Biochemist: The target is the molecular chaperone DnaK, possibly just one domain of it: MADSDRVRELLHAEDAATRRLIATLSSDIKDLSAAREGDNSDDEHDPEGSTLAFERSQADTLLRQSEERLIAIAEAEQRLERGTFGICTLCGNPIPEVRLEIRPYAPTCVACAS

The starting antibody Fv is: VH: QVQLQESGPGLVAPSQSLSITCTVSGFSLTSSAINWVRQPPGKGLEWLGMILGGGSTRYNSALKSRLSISKDNSKSQVFLKMNSLHTDDTARYYCARIDQDSFGYWGQGTTVTVSS VL: DIVLTQSPASLSASVGETVTITCRASGNIFSALAWYQQKQGKSPQLLVYYASSLADGVPSRFSGSGSGTQYSLKINSLQPDDFGSYYCQHYHRLPVTFGGGTKLEIK

Structure prediction before any mutation:
């Protein structure tokens, strides 16, 4: 198990990166909404409106996933404070170190993640 | 479609430095960990290190003093540098992406021969 | 570092036979073990992860098993395309290490 200061640094870096992504996605969603408001949609064929709707749907999905990641990071920080970091919450086995280097917020081993 | 491709110098003299480039396509380096693995002729596989999506690196401690891994996310390239080459560093060098905590995608590898 | 010991180092078998390759770890790796196939002149390809989960596209005649320090890869009904080298690899802790390999030759 990595020392707790190193784990704390990994989780803090992940939190910061995720918050930057959320800010970018929120700005993108705002820009897509502004583009639709400036679009005069009085025409019989509106392929641009259909493209904007798809792009907004993708951005909304990514934003939701990023918000869920912040929750997972906060929960991982709690596990670190309780001394249970690095233990799969479902099966109780150690989570592989390679998995935690990549996803320090992961609560489970890959088998239990389904 | 996920692809990785290594390119390197082929032949390098002892005591010189090795530089290998892994060019990726079909995914973003900002969300993926890339690993370097080598295989000497007729022998097994040795993990060299990895670079995470955020840019942090981890190295095999046996080689750490001679290795550097870096990347350029905008060019979709990961770089391996190894200093102070020995003839024992002759090997095929691979880059690989982690999927399911295992090496799910590999490049075809590039052979580096260290010889005078 | 965790050392993986594969056996046998080489193996000859006929098409249609069933073979088993073993991998022993020097300490508990809690099923954090992968198996790779490497054909002559090619890069390794993932067969099994987490000891027993088949990677996408891998035929069901391959199976992995084991726990703790003892793991196995079983190949039922060998096909001509199965010859090559097989490596186990753990990822329980850093550094990741590979077994020494098993060369499977068709009789």

Structural biologist: Every structure and outcome here is a computed prediction, with no laboratory measurement behind it.

Biochemist: Numbering sequentially along each chain, what does light F30->L/Y50->S do?

Structural biologist: Light F30 rests against target N93 and P94, and light Y50 covers target C109, V110 and A111. The variant is predicted to diminish binding sharply, and no reliable pose emerges. Losing two aromatic surfaces probably costs packing, though their effects cannot be separated.

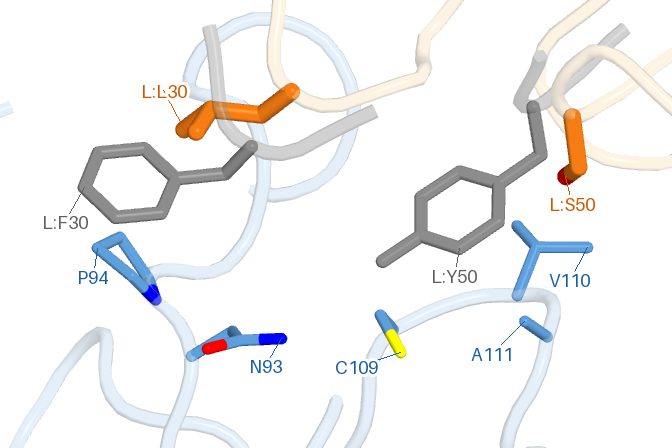
Light F30->L/Y50->S near target N93, P94 and C109 to A111, with old side chains gray, new ones orange and target residues blue. Throughout, dashed lines are the polar contacts of just the one model drawn; the text follows the consensus of the predictions, so the two can differ.

Biochemist: What about light R93->H?

Structural biologist: The arginine lies against target E97. Predicted binding stays about the same, so the starting design remains the current lead. Histidine only grazes E97, suggesting that this contact contributes little here.

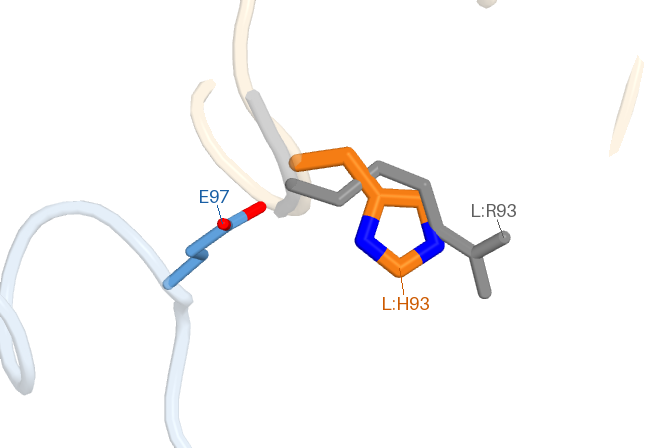
Light R93->H beside target E97.

Biochemist: And heavy D101->R?

Structural biologist: The aspartate forms a salt bridge with target R99. Reversing its charge is predicted to diminish binding greatly. The complex cannot be placed confidently, but two facing arginines would likely repel each other.

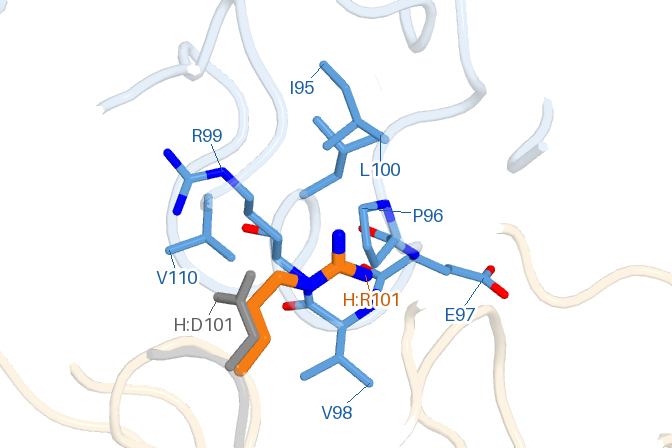
Heavy D101->R overlaid on the earlier pose, near target I95 to L100 and V110.

Biochemist: How does light H92->D fare?

Structural biologist: The histidine touches target P94, and its backbone hydrogen-bonds to that of target E97. Aspartate is expected to diminish binding severely, leaving the pose uncertain. It may offer the proline less surface while bringing negative charge too near E97.

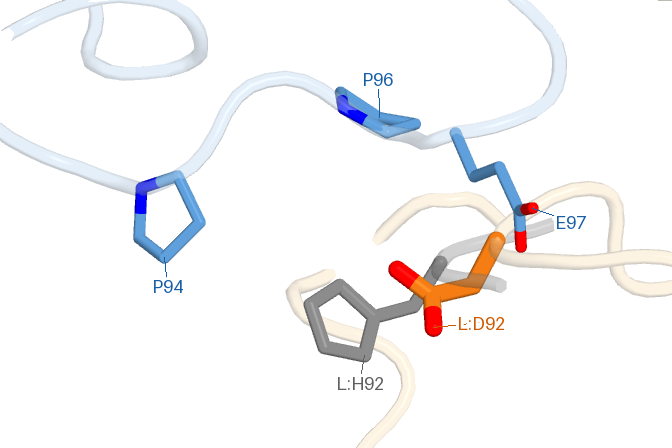
Light H92->D with target P94, P96 and E97.

Biochemist: What happens with heavy L52->G/D101->S?

Structural biologist: Heavy L52 contacts target E101, while heavy D101 pairs with target R99. Together, the substitutions are predicted to diminish binding steeply. No dependable arrangement appears, and either the missing leucine side chain or the lost charge pair could be responsible.

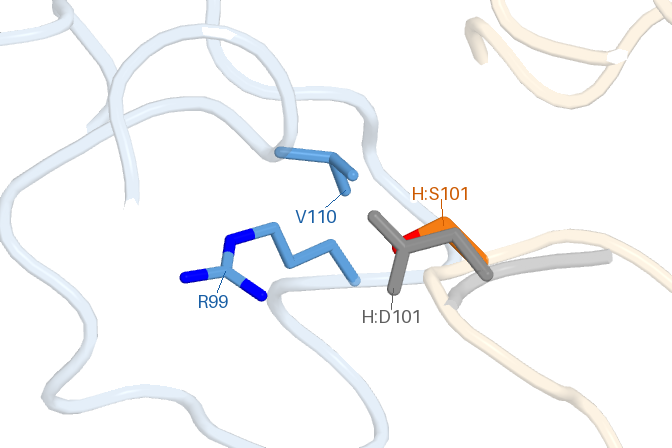
Heavy D101->S near target R99 and V110.

Biochemist: And heavy R58->Y?

Structural biologist: This arginine bridges to target E101 but also presses against the like-charged target R6. Tyrosine is predicted to diminish binding, and its placement is unclear. Perhaps relieving the repulsion does not make up for leaving target E101 without a positive partner.

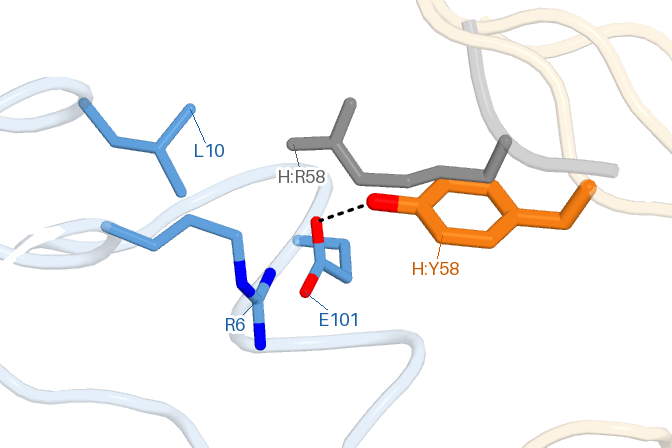
Heavy R58->Y among target R6, L10 and E101.

Biochemist: What about heavy L52->K/R58->W?

Structural biologist: Both original residues touch target E101, with the arginine supplying the salt bridge and also meeting target R6. Modelled binding is essentially unchanged, and the current lead stays. The tryptophan hardly reaches target E101, but the lysine forms a salt bridge with it and hydrogen-bonds to its backbone. Light L94 also gains target V98. The positive partner can apparently come from another position.

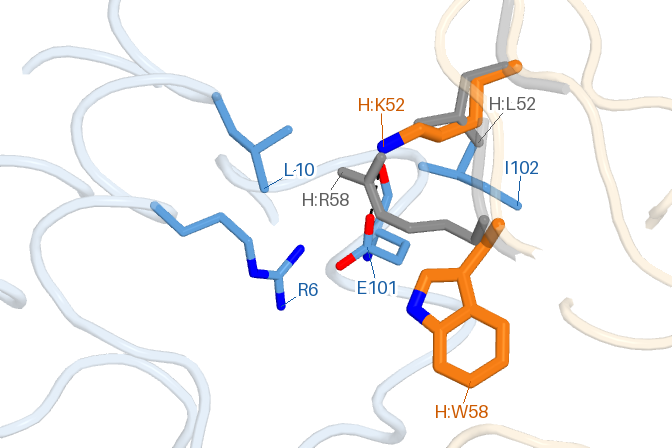
Heavy L52->K/R58->W with target R6, L10, E101 and I102.

Biochemist: How about heavy D101->K?

Structural biologist: This again replaces the acid paired with target R99. The prediction is that it strongly diminishes binding. There is no trustworthy pose, but lysine's resemblance to arginine points to charge as the problem.

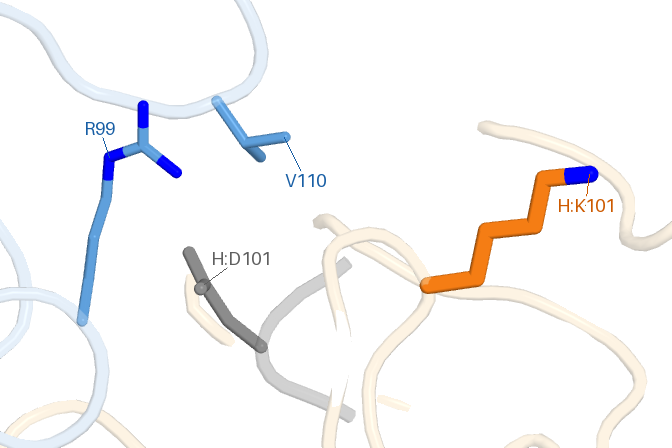
Heavy D101->K overlaid on the earlier pose, beside target R99 and V110.

Biochemist: And heavy A33->P/R58->Y?

Structural biologist: The alanine touches target I102, and the arginine target R6 and E101. This pair is expected to diminish binding, with the geometry unresolved. The tyrosine alone gives a similar loss, so proline shows no sign of compensating.

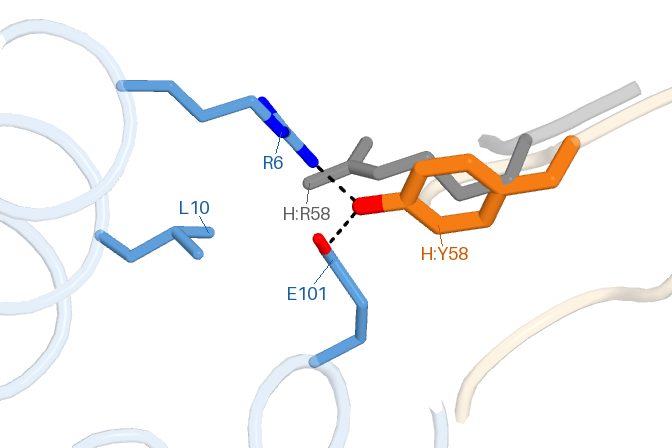
Heavy R58->Y near target R6, L10 and E101.

Biochemist: What does heavy L52->I do?

Structural biologist: The leucine sits against target E101. Isoleucine is predicted to boost binding, and this variant becomes the current lead. Both heavy I52 and heavy M50 now contact target I102 instead of E101, and heavy R58 gains a salt bridge to target E97. Branching nearer the backbone may help these nonpolar side chains gather around a nonpolar partner.

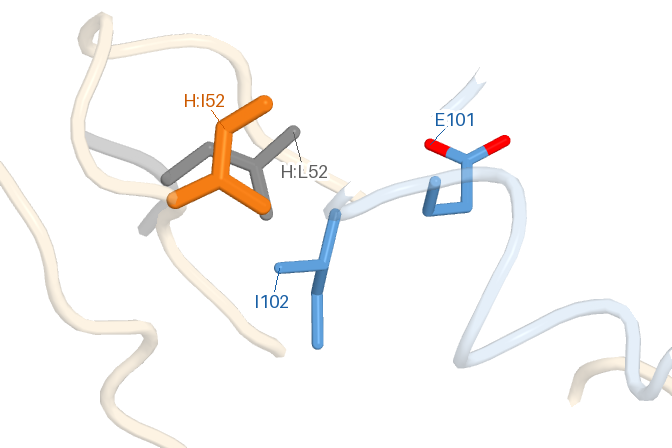
Heavy L52->I beside target E101 and I102.

Biochemist: On that background, what about heavy Q100->K/light F30->V?

Structural biologist: The glutamine touches target V110, and the phenylalanine target N93 and P94. The combination boosts predicted binding, so both substitutions carry forward. The pose shifts: heavy K100 keeps target V110, while light V30 meets target P96. Heavy T30, light Y49 and light H92 gain packing with target L21, V110 and E97, respectively. Heavy R58 loses its bridge to target E97 and its packing against target R6 and E101. The gain may come from this overall reseating, and neither substitution can take sole credit.

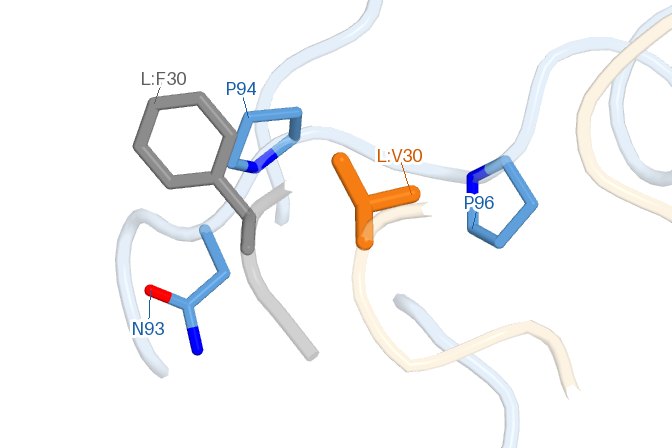
Light F30->V with target N93, P94 and P96.

Biochemist: And light Y50->F/Y91->Q?

Structural biologist: Light Y50 covers target C109 to A111, and light Y91 touches target P96. This variant is predicted to boost binding and takes over as the current lead. Phenylalanine keeps the same partners, suggesting that the hydroxyl is dispensable. Glutamine contacts target V98, while heavy I98 eases away from target I102. These contacts do not clearly explain the gain or which substitution supplies it.

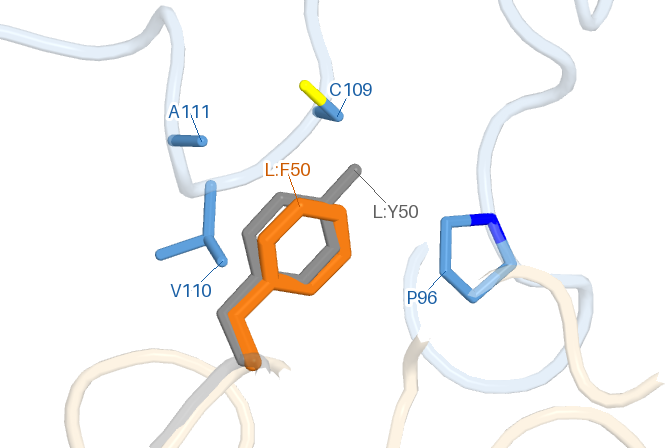
Light Y50->F near target P96, C109, V110 and A111.

Biochemist: What happens with heavy I98->R?

Structural biologist: The isoleucine now only brushes target I102. Arginine is predicted to diminish binding drastically, with no well-defined pose. A long, charged side chain may fit poorly between the target's nonpolar residues and its R99.

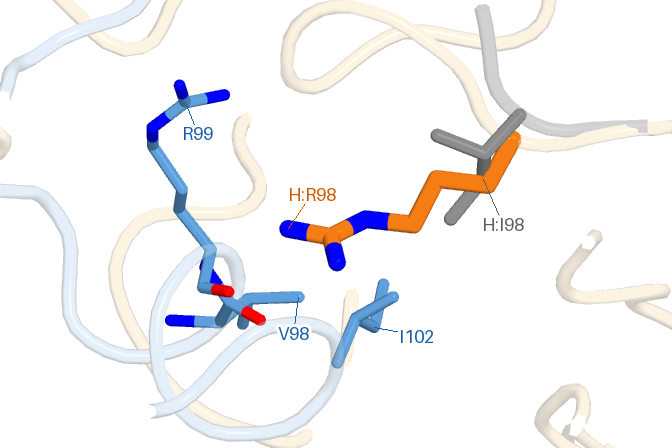
Heavy I98->R overlaid on the earlier pose, with target V98, R99 and I102.

Biochemist: How does heavy D101->N/light R93->K fare?

Structural biologist: In the current lead, the aspartate bridges to target R99 and touches target V110, while the arginine bridges to target E97. The substitutions are expected to diminish binding greatly. Lysine preserves its bridge, but asparagine contacts target P96 and V110 without pairing with R99. Some packing appears elsewhere, and heavy T30 leaves target L21. The lost acid is the likeliest cause, consistent with every other heavy D101 variant, though it is not isolated here.

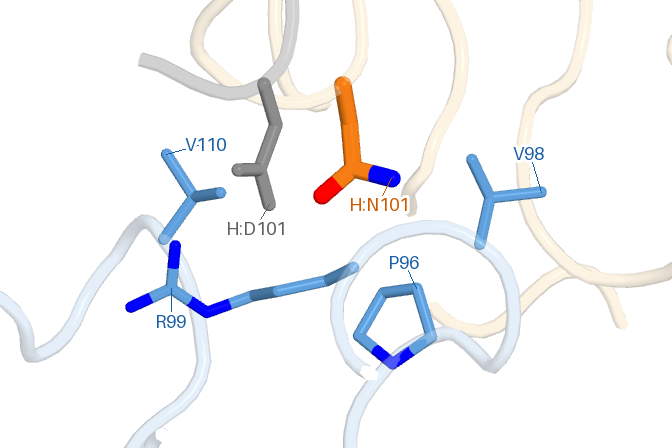
Heavy D101->N among target P96, V98, R99 and V110.

Biochemist: And light L94->N?

Structural biologist: The leucine nestles against target V98. Predicted binding is sharply diminished. Asparagine hydrogen-bonds to target E101 and heavy I98 regains target I102, but neither light N94 nor light Q91 holds target V98. An added hydrogen bond apparently cannot repay that lost nonpolar packing.

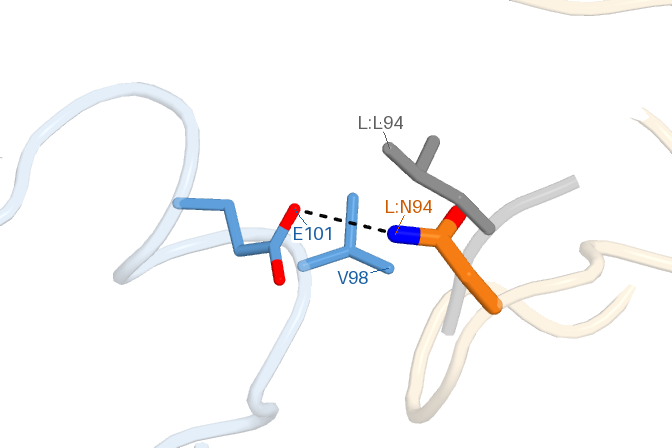
Light L94->N beside target V98 and E101.

Biochemist: What about heavy T30->I?

Structural biologist: The threonine contacts target L21. Computed binding holds roughly level, and the substitution is not kept. Isoleucine touches the same leucine, and light V30 picks up target P94. Extra hydrophobicity seems to add little here.

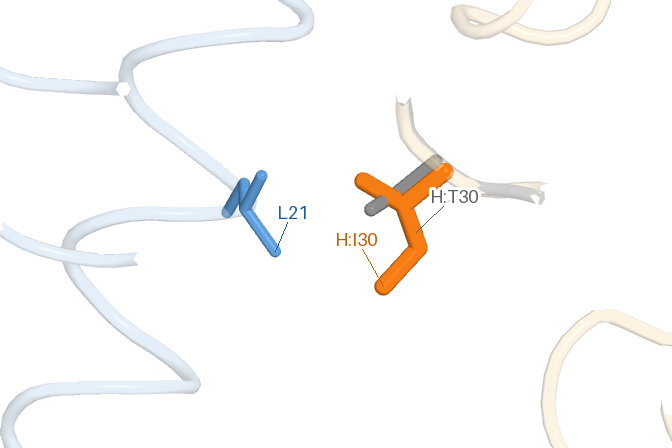
Heavy T30->I beside target L21.

Biochemist: And heavy I52->L/light A32->Y?

Structural biologist: The isoleucine meets target I102, and the alanine target P96. This variant is predicted to diminish binding severely and yields no convincing pose. It undoes an earlier gain, and the bulky tyrosine may also crowd the proline.

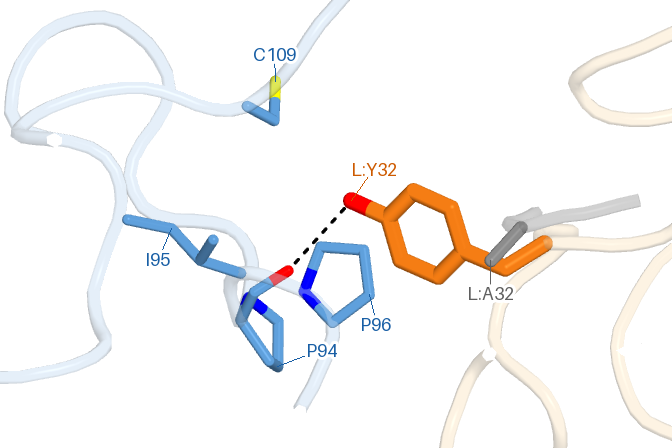
Light A32->Y near target P94, I95, P96 and C109.

Biochemist: What does light V30->K/H92->Y do?

Structural biologist: The valine touches target P96. The histidine lies against target E97, hydrogen-bonds to its backbone, and also makes backbone-to-backbone bonds with target E97 and V98. The pair is expected to diminish binding steeply. Lysine merely skims target P94. Tyrosine contacts target P96 and keeps the backbone pairing but loses the other E97 contacts, while heavy I98 regains target I102. Losing either the valine's packing or the histidine's side-chain interactions could explain the drop.

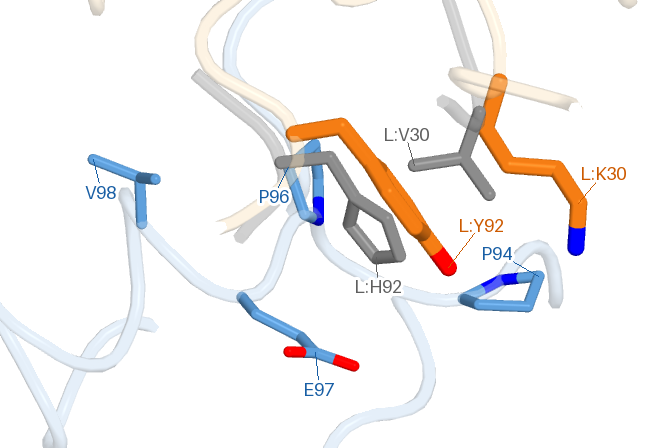
Light V30->K/H92->Y with target P94, P96, E97 and V98.

Biochemist: Which design comes out best overall?

Structural biologist: The one carrying heavy L52->I/Q100->K and light F30->V/Y50->F/Y91->Q. Together these are predicted to boost binding greatly over the start, with moderate confidence in the modelled interface. Its sequence is: VH: QVQLQESGPGLVAPSQSLSITCTVSGFSLTSSAINWVRQPPGKGLEWLGMIIGGGSTRYNSALKSRLSISKDNSKSQVFLKMNSLHTDDTARYYCARIDKDSFGYWGQGTTVTVSS VL: DIVLTQSPASLSASVGETVTITCRASGNIVSALAWYQQKQGKSPQLLVYFASSLADGVPSRFSGSGSGTQYSLKINSLQPDDFGSYYCQHQHRLPVTFGGGTKLEIK

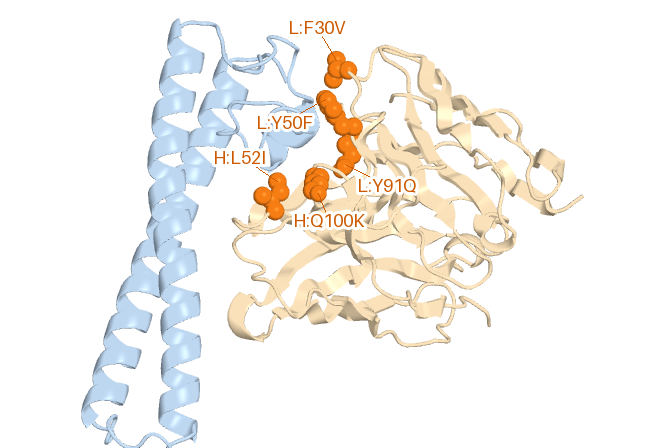
The whole final complex, with the target pale blue, the binder pale orange and side chains that differ from the start as orange spheres.

Biochemist: So what does this target want from a binder?

Structural biologist: The predictions most consistently favor an acid at heavy 101, facing target R99. They also favor a positive partner for target E101, supplied here by heavy R58, and histidine at light 92, bonding to the target backbone at E97 and V98.

Around those, they favor fitted nonpolar packing: heavy I52, with heavy A33 and M50, against target I102; light L94 against target V98; compact light V30 and A32 against target P96; and an aromatic ring at light 50 over target C109 to A111. Heavy K100 and light V30, F50 and Q91 are supported only in combinations, while heavy 30 and light 93 each tolerate a substitution.

They argue against neutralizing or reversing the charge of heavy D101, or placing arginine at heavy 98, aspartate at light 92 or asparagine at light 94. Less certainly, they disfavor bulk at light 32 and losing the ring at light 50.